The target is an acetyltransferase: MSTVEPNVILRGGPSTYLSEEQRICHVERLDEKLKLPRGDRYEHFEPTAESEVHEGVALRVFTWTGATQFAE

The starting antibody Fv, numbered sequentially along each chain: VH: QVQLVQSGAEVKKPGASVKVSCKASGYTSTLVFVHWVRQAPGQGLEWMGRIYPYDGDTKYAPRLQDRVTMTRDTSTSTVYMELSSLRSEDTAVYYCARPDTIDPNSIRVWGQGTTVTVSS VL: DVVMTQSPLSLPVTLGQPASISCKSSQSLVDDDGDNYLNWFQQRPGQSPRRLIYKASRRDSGVPDRFSGSGSGTDFTLKISRVEAEDVGVYYCMQNYAILSTFGQGTRLEIK

This is the structural model for those sequences.
Amino acid sequence: MSTVEPNVILRGGPSTYLSEEQRICHVERLDEKLKLPRGDRYEHFEPTAESEVHEGVALRVFTWTGATQFAE
Amino acid sequence: QVQLVQSGAEVKKPGASVKVSCKASGYTSTLVFVHWVRQAPGQGLEWMGRIYPYDGDTKYAPRLQDRVTMTRDTSTSTVYMELSSLRSEDTAVYYCARPDTIDPNSIRVWGQGTTVTVSS
Amino acid sequence: DVVMTQSPLSLPVTLGQPASISCKSSQSLVDDDGDNYLNWFQQRPGQSPRRLIYKASRRDSGVPDRFSGSGSGTDFTLKISRVEAEDVGVYYCMQNYAILSTFGQGTRLEIK
């Protein structure tokens, strides 16, 4: 069993939300906004044209653009 | 690739409790919900609840919330579902399910299921 | 709770013919970005469920293109353009828009 290789780094957003390790992740669609739960809201991360290299792996930058409330 | 492996089948008497484990391997991020869904013989899928391993937050179906408890152990990438005060109608296959990527609104990967039989 | 209503509950189909399954929700499943939080699952006999469609119309990887999803808001449809023998099973819609997720009753597809 091999682990899934990361393809994204998340930048911005609340500083106490994600550790640097958690900001490096794998997403299925590099062209779609990512909505991550935090408490009763979603934090939004949108893809950018930028990439960063971390430990030899190219990661697409997604940048925080705001939050919405979880639907009730 | 994410895989979910559940604990083995259980046979219980009415009034007992059962605790089913679900261990993730592969992509094991804590930033996705893990859902529990059960299916009684010949019946449809019933959502029981979900846990967010990041902070341990839980939401439960109202019909079950007095009897269900979900917990997690992030060091082993394992979540647990415990159902107490078992009744014969709790006889079912119990599934854990989650996204295979960091997409918390989806259910894509399912465990193999755990059969719980409640009989007197 | 958001109630999900499927029709028909039993769907006998001749091989090679189309099939259509309706799912209606008691409230809208669309968010401010226009995403519909509606999923379709297939459960073959003796197996765990398998996701076919997410966000109402997006086909999962590895799912044949004879499967398609459509609809928005409260009315959703799963279509199979040409039913094959391996399509036998039960099909469920599910919403994950609300805090509490819910499934439809299921539609049993059989070859007649």
């Amino acid at each position: 069993m091999s682990t899934v290789e990361p393809n994204v780094i998340l930048r911005g957003g609340p500083s106490t939300y994600l550790s640097e390790e958690q900001r490096i992740c794998h997403v299925e669609r590099l062209d779609e906004k990512l909505k991550l739960p935090r408490g009763d809201r979603y934090e939004h991360f949108e893809p950018t044209a930028e990439s960063e290299v971390h430990e030899g792996v190219a990661l697409r930058v997604f940048t925080w653009t705001g939050a919405t409330q979880f639907a009730e | 690739q994410v895989q979910l492996v559940q604990s083995g089948a259980e046979v219980k008497k009415p009034g007992a409790s059962v605790k089913v484990s679900c261990k993730a391997s592969g992509y094991t991020s804590t930033l996705v919900f893990v859902h529990w869904v059960r299916q009684a013989p010949g019946q449809g899928l019933e959502w029981m609840g979900r846990i967010y391993p990041y902070d341990g937050d839980t939401k439960y179906a109202p019909r079950l919330q007095d009897r269900v408890t979900m917990t997690r152990d992030t060091s082993t990438s394992t979540v647990y579902m415990e159902l107490s005060s078992l009744r014969s109608e709790d006889t079912a296959v119990y599934y854990c399910a989650r996204p295979d990527t960091i997409d918390p609104n989806s259910i894509r990967v399912w465990g193999q299921g755990t059969t719980v039989t409640v009989s007197s | 709770d958001v109630v999900m209503t499927q029709s028909p509950l039993s769907l006998p189909v001749t091989l090679g013919q189309p099939a259509s399954i309706s799912c209606k929700s008691s409230q809208s499943l669309v968010d401010d970005d226009g995403d519909n939080y509606l999923n379709w699952f297939q459960q073959r006999p003796g197996q765990s469920p398998r996701r076919l469609i997410y966000k109402a119309s997006r086909r999962d990887s590895g799912v044949p293109d004879r499967f398609s999803g459509s609809g928005s808001g409260t009315d959703f449809t799963l279509k199979i353009s040409r039913v094959e023998a391996e399509d036998v099973g039960v099909y469920y819609c599910m919403q994950n828009y609300a805090i509490l997720s819910t499934f439809g009753q299921g539609t049993r597809l059989e070859i007649k």

All structures here are computed models of the complex, and the binding outcomes drawn from them are predictions, not measurements.

The first candidate carries VL L100T in CDR-L3, and its predicted binding matches that of the starting design. Neither leucine nor the smaller, more polar threonine keeps a steady contact with the target. The starting design remains the reference, the best design so far, on which each candidate is built and against which it is judged.

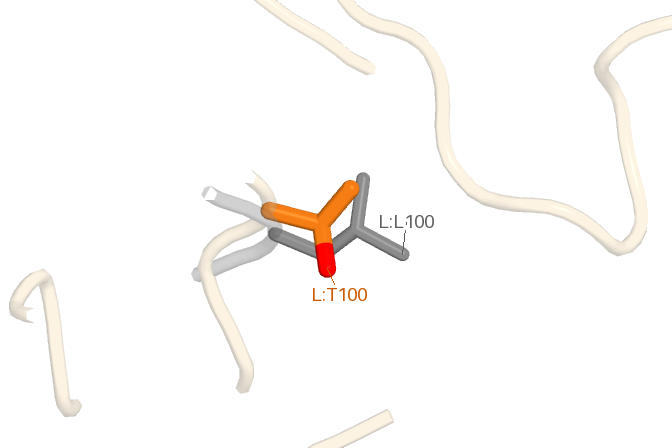
VL L100T, with the old side chain gray and the new one orange; target residues are blue in close-ups, but none is near enough to be drawn here. These views use one predicted model apiece and draw its polar contacts as dashes; only those that persist from model to model count as bonds in the text.

Combining VL A98G, I99R and L100T in the same loop also leaves predicted binding about the same. VL Ile99 lies against target Phe70 and forms a backbone hydrogen bond with target Ala71. Arginine keeps the Phe70 contact and reaches target Asp40 but loses the hydrogen bond, which may be an even trade. VL position 98 only grazes the target before and after.

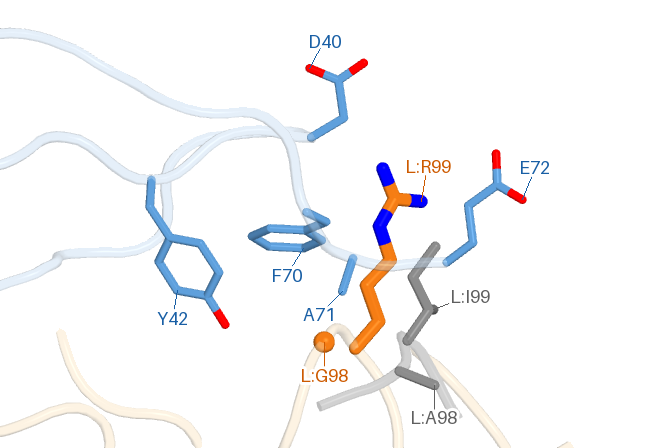
VL I99R and A98G beside target Asp40, Tyr42, Phe70, Ala71 and Glu72.

VH T101S with VL Y54F and S61D is computed to be neutral. In CDR-H3, VH Thr101 rests on target His26, Val27 and Glu28, whereas serine, a methyl group shorter, only brushes that stretch. The framework edit at VL 54 removes a marginal contact with target Arg29, and VL 61 stays out of contact. Elsewhere, the salt bridge from VL Lys55 to target Glu32 disappears, while VH Arg50 gains a hydrogen bond to the backbone of target Gly39.

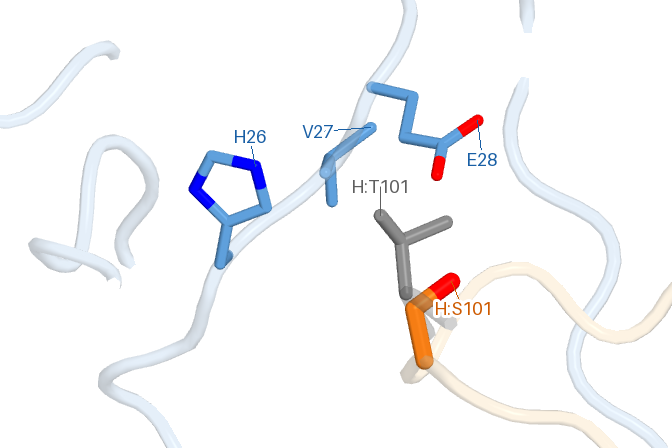
VH T101S with target His26, Val27 and Glu28.

The candidate with VH T30I, Y52R and Y54F is predicted to bind worse. In the reference, the CDR-H2 residues Tyr52 and Tyr54 pack against target Pro37 and Tyr17 respectively and hydrogen-bond to their backbones, while VH Thr30 just reaches target Gln22. Removing both tyrosine hydroxyls could be costly, but the candidate cannot be placed reliably on the target, and no single edit can be blamed.

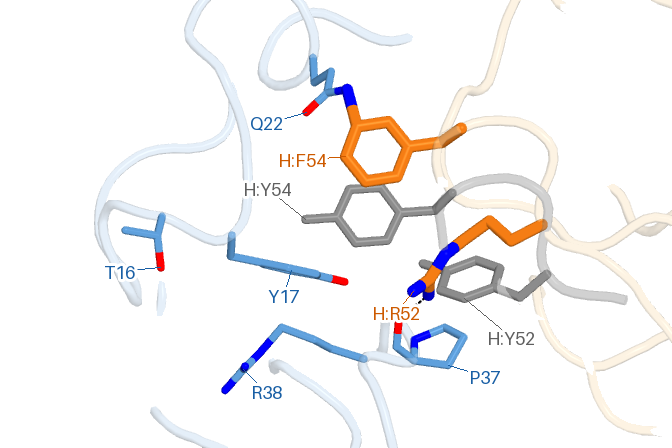
VH Y54F and Y52R with target Thr16, Tyr17, Gln22, Pro37 and Arg38.

Together, VH L31W, VH N105T and VL D31Y are predicted to weaken binding greatly. In the reference, VH Leu31 in CDR-H1 sits against target Leu18, VH Asn105 in CDR-H3 hydrogen-bonds to target Tyr42, and VL Asp31 in CDR-L1 forms a salt bridge with target Lys35. Added bulk, a changed hydrogen-bonding group and a lost charge are all plausible causes, though the modeled complex is too uncertain to show what replaces those contacts.

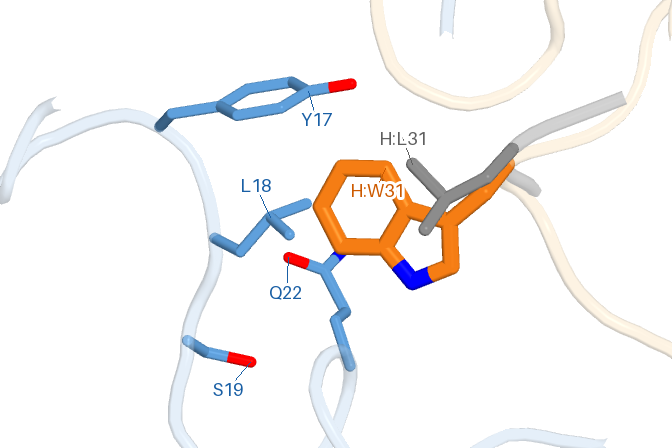
VH L31W, with the variant laid onto the reference pose, near target Tyr17, Leu18, Ser19 and Gln22.

VH Y54N alone makes no appreciable difference to predicted binding. The tyrosine's packing against target Tyr17 and Gln22 goes, along with its bond to the Tyr17 backbone. Asparagine instead hydrogen-bonds to Gln22, which VH Thr30 and Leu31 now also engage. These contacts may make up for the ring.

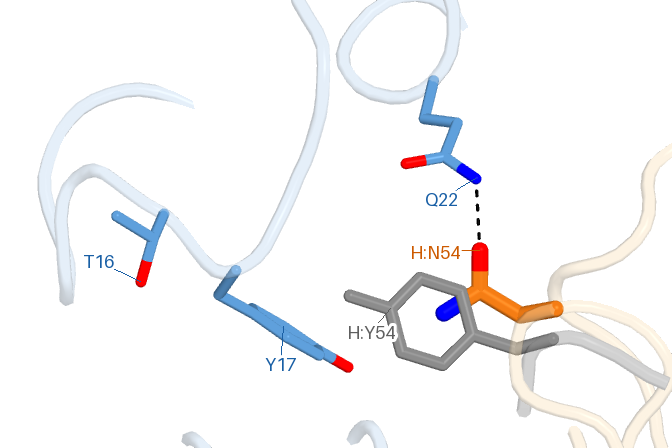
VH Y54N with target Thr16, Tyr17 and Gln22.

At the same position, VH Y54M is predicted to bind about as well as the reference. Methionine keeps nonpolar contact with target Tyr17 without the hydrogen bond, which suggests that this bond is dispensable here. CDR-H3 loses some packing, while VL Tyr37 settles against target Tyr42.

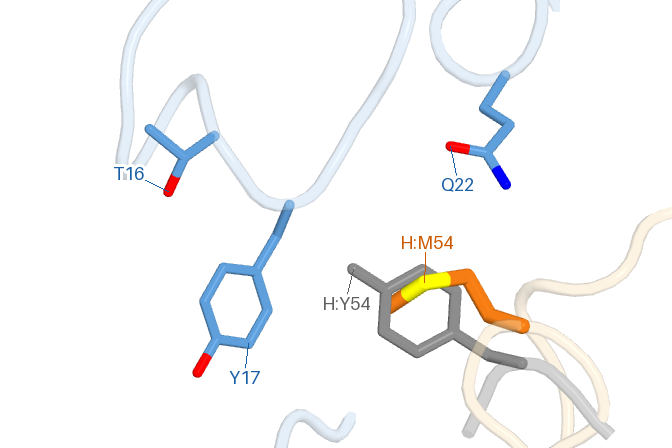
VH Y54M beside target Thr16, Tyr17 and Gln22.

Pairing VH Y54T with VL I99R leaves the prediction essentially unchanged. The short threonine makes only a glancing contact with target Gln22. VL Arg99 gives up packing against target Phe70, keeps the backbone bond to target Ala71 and adds a salt bridge to target Glu72. Gains and losses may cancel.

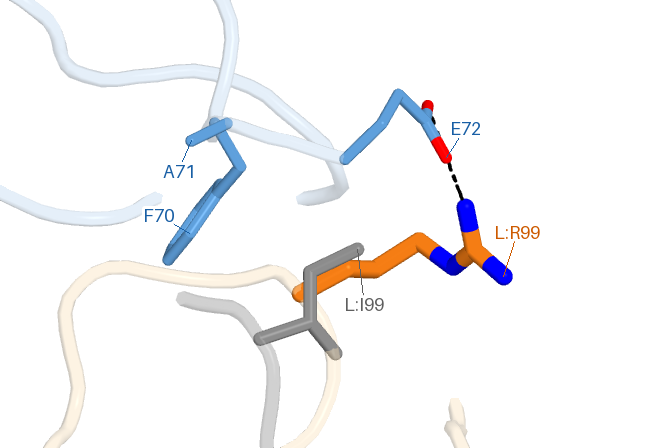
VL I99R with target Phe70, Ala71 and Glu72.

VH F33Y with VL Y54R gives neither a better nor a poorer predicted binder. In CDR-H1, VH Tyr33 keeps the phenylalanine's contact with target Pro37 but not with target Phe70. VL Arg54 reaches from the framework to form salt bridges with target Glu28 and Glu32, yet also comes close to target Arg29. On a patch of such mixed charge, repulsion may offset the attraction.

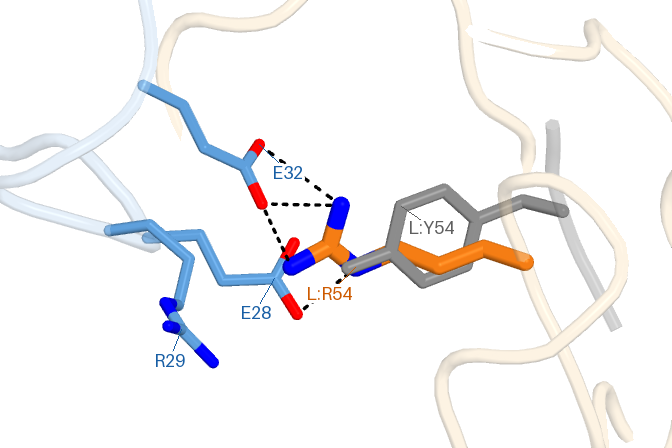
VL Y54R among target Glu28, Arg29 and Glu32.

With VH F33I and I102H, predicted binding again stays level. VH Ile102 in CDR-H3 nestles among target Cys25, Val27, Leu34 and Leu36 and forms a backbone bond with target His26. The more polar histidine retains only Val27, and VH Ile33 retains only target Pro37. New hydrogen bonds, from VH Tyr52 to target Tyr17 and from VL Tyr54 to target Glu32, may compensate, but the contacts do not fully explain this tolerance.

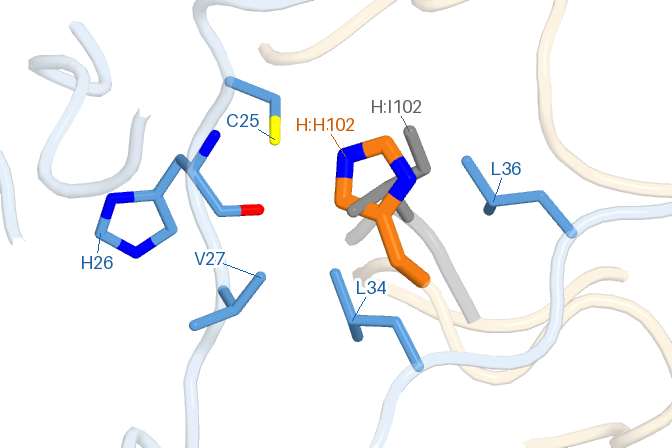
VH I102H with target Cys25, His26, Val27, Leu34 and Leu36.

VH Y27F in CDR-H1 has little effect on predicted binding. Tyrosine lies against target Val4 and His26, while phenylalanine holds no lasting contact. This packing therefore appears to contribute little.

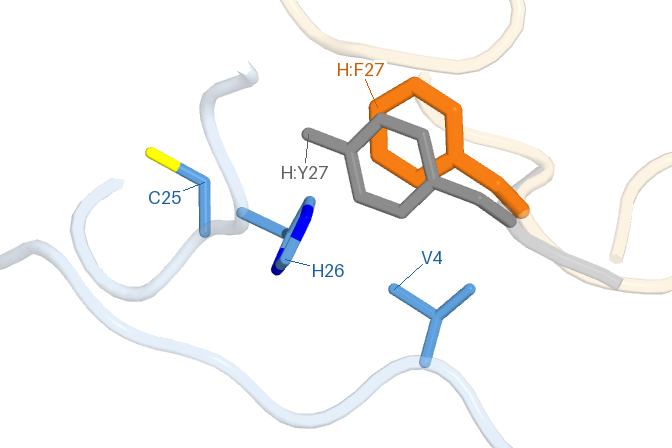
VH Y27F near target Val4, Cys25 and His26.

VL A98V is computed to be neutral. The larger valine turns a faint contact with target Ala71 into close packing, but neighboring VL Ile99 loses its backbone bond to the same residue, so one contact may simply replace another. No edit so far is carried forward.

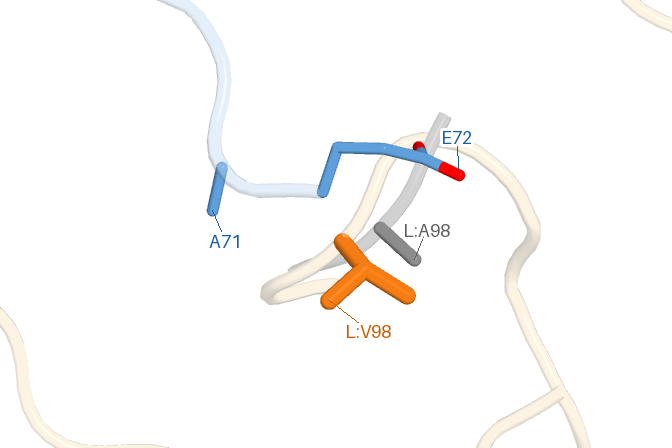
VL A98V with target Ala71 and Glu72.

The candidate combining VH V32I, VH F33D and VL I99R is predicted to bind better. VH Phe33 had covered target Pro37 and Phe70. Aspartate makes no stable contact, and VL Arg99 now lies against both residues, without the backbone bond to target Ala71. VH position 32 stays off the target, while VH Asp103 gains a hydrogen bond to the backbone of target Glu28. Earlier candidates containing I99R were neutral, so removing the ring may give arginine room it lacked, although no edit is isolated. All three are carried into the new reference.

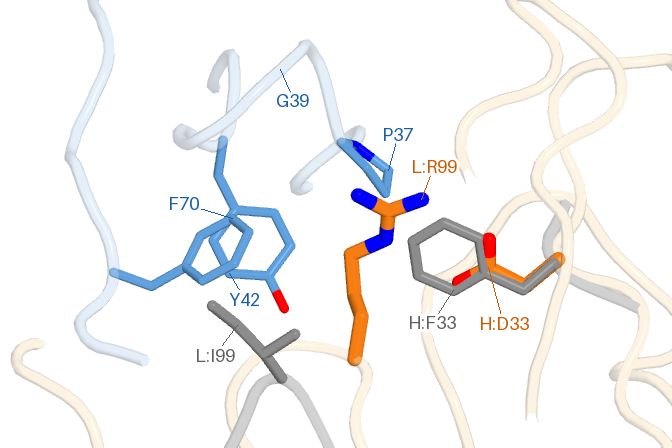
VL I99R and VH F33D, with the old binder laid onto the new pose, beside target Pro37, Gly39, Tyr42 and Phe70.

On this reference, VH I102P is computed to be unfavorable. Proline keeps contact with target Val27 but loses target Cys25, Leu34 and Leu36, and VH Asp103 loses its bond to the target Glu28 backbone. The earlier histidine candidate shed the same packing without penalty, in a different background, so proline's rigid backbone and missing amide hydrogen may matter more than the lost packing.

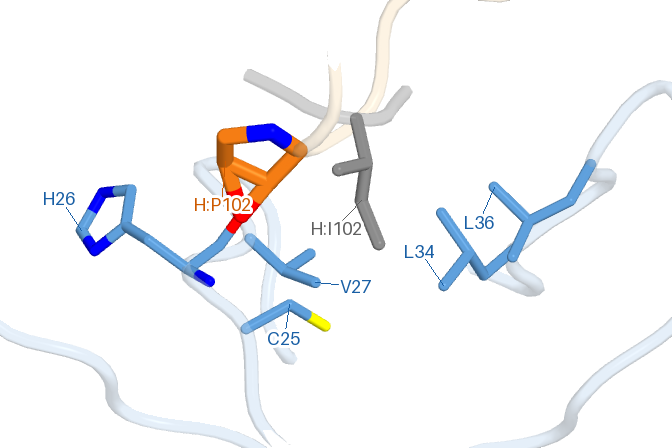
VH I102P with target Cys25, His26, Val27, Leu34 and Leu36.

VH T101K, VH D103M and VL R99F yield a poorer predicted binder. The binder shifts, and the long VH Lys101 leaves the threonine's place along target His26 to Glu28, merely skimming target Glu21, Ile24 and Cys25. VH Met103 packs against target Glu28 and removes a like-charge pairing, but forfeits the hydrogen bond to its backbone. VL Phe99 keeps target Phe70 and restores the bond to target Ala71, while losing target Pro37. A disturbed CDR-H3 fit is a plausible cause, though the edits cannot be separated.

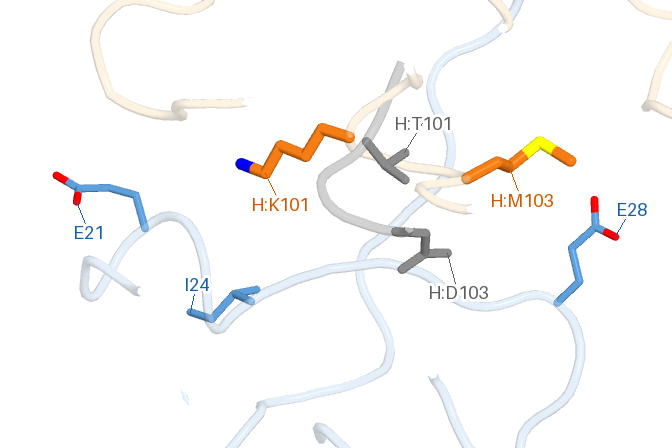
VH T101K and D103M, with the old binder laid onto the new pose, near target Glu21, Ile24 and Glu28.

VH Y54I is predicted to weaken binding. Isoleucine still touches target Gln22 but loses both the packing and the hydrogen bond at target Tyr17. The binder also moves, and VH Asp103 lets go of the target Glu28 backbone. Since asparagine, methionine and threonine were tolerated in the starting background, neither loss of the ring nor branching is a sufficient explanation. The current reference may depend more on this tyrosine to hold its orientation.

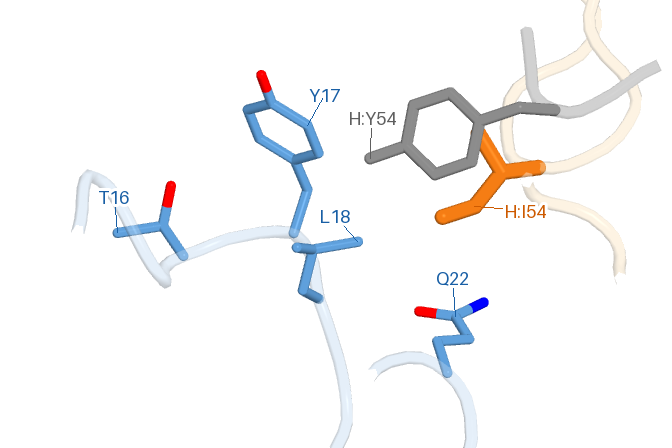
VH Y54I with target Thr16, Tyr17, Leu18 and Gln22.

VH I102V is predicted to strengthen binding. Valine, one carbon smaller, gives up target Val27 but stays against target Cys25, Leu34 and Leu36, and it recovers the backbone bond with target His26 that the reference lacks. VH Asp103 also gains packing against target Glu28. A compact nonpolar side chain may let the loop lie closer to the target's backbone. This candidate becomes the reference.

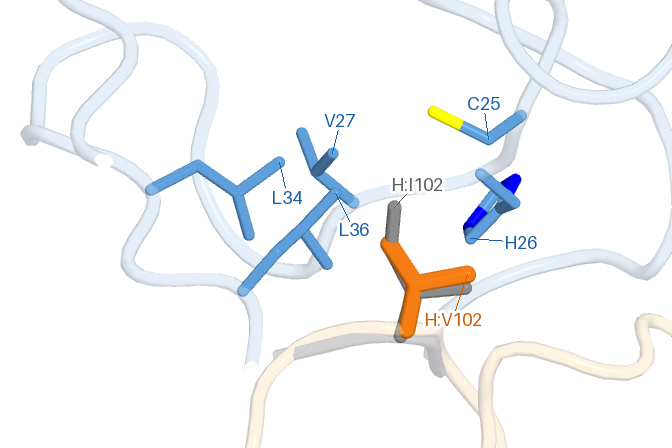
VH I102V among target Cys25, His26, Val27, Leu34 and Leu36.

VH Y27N with VH R108M is computed to be favorable. In the reference, VH Tyr27 lies against target Val4, Cys25 and His26 and bonds to the His26 backbone, and VH Arg108 in CDR-H3 touches target Met1. Neither replacement keeps a steady contact. The binder repositions: VH Tyr52 and Tyr54 lose their bonds to the target backbone, while VH Arg50 bonds to the backbone of target Gly39, VH Lys59 pairs with target Asp40, and VH Tyr54 meets target Leu18. Releasing the old contacts may allow a better overall fit, but neither edit can be credited alone. Both are kept.

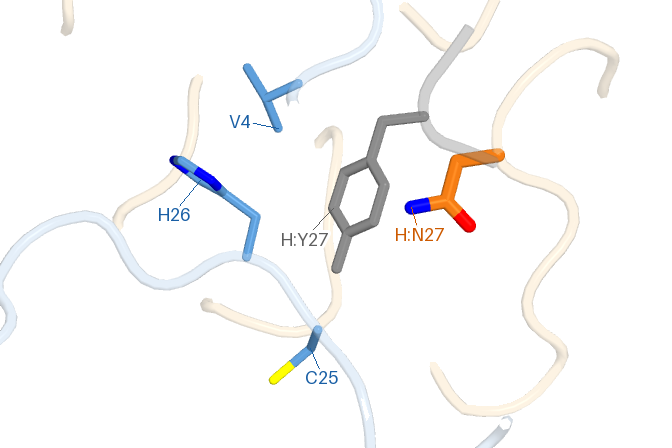
VH Y27N near target Val4, Cys25 and His26.

This last candidate is the best overall and a far better predicted binder than the start, with a confidently modeled interface. It carries VH Y27N, V32I, F33D, I102V and R108M, together with VL I99R.

Its sequence is: VH: QVQLVQSGAEVKKPGASVKVSCKASGNTSTLIDVHWVRQAPGQGLEWMGRIYPYDGDTKYAPRLQDRVTMTRDTSTSTVYMELSSLRSEDTAVYYCARPDTVDPNSIMVWGQGTTVTVSS VL: DVVMTQSPLSLPVTLGQPASISCKSSQSLVDDDGDNYLNWFQQRPGQSPRRLIYKASRRDSGVPDRFSGSGSGTDFTLKISRVEAEDVGVYYCMQNYARLSTFGQGTRLEIK

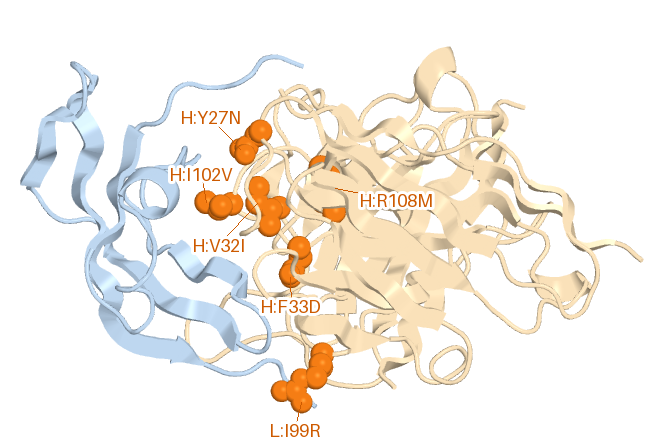
The whole final complex, with the target pale blue, the binder pale orange and side chains that differ from the start as orange spheres.

The predictions favor a CDR-H3 that fits closely along target Cys25 to Glu28. In the final model, VH Thr101 and Asp103 hydrogen-bond to the target backbone there, and VH Pro104 rests on target Pro37. Short polar side chains suit VH 101 and 103, and a small nonpolar one suits VH 102. Valine there is the only improvement traced to a single edit, although its packing narrows to target Cys25 in the final pose.

Around that loop, the favored design matches the target's charges. VL Asp31, Asp33 and Asp35 gather around target Lys35, helped by a hydrogen bond from VL Tyr37, while VL Arg58 pairs with target Glu32 and VH Lys59 with target Asp40. VL Arg99 lies against target Phe70 and bridges to target Asp40 and Glu72, but it accompanies a predicted gain only alongside VH Ile32 and Asp33, so those are best kept together. VH Leu31 and Tyr54 supply nonpolar cover for target Tyr17 and Leu18.

The predictions argue against proline at VH 102 and, in the improved background, isoleucine at VH 54. They also disfavor the combinations that put long side chains at VH 101 and 103, replace VH Tyr52 and Tyr54 together or, most strongly, join VH L31W and N105T with VL D31Y. Contact from VH 27 and 108 appears dispensable, and an added salt bridge does not by itself ensure better predicted binding.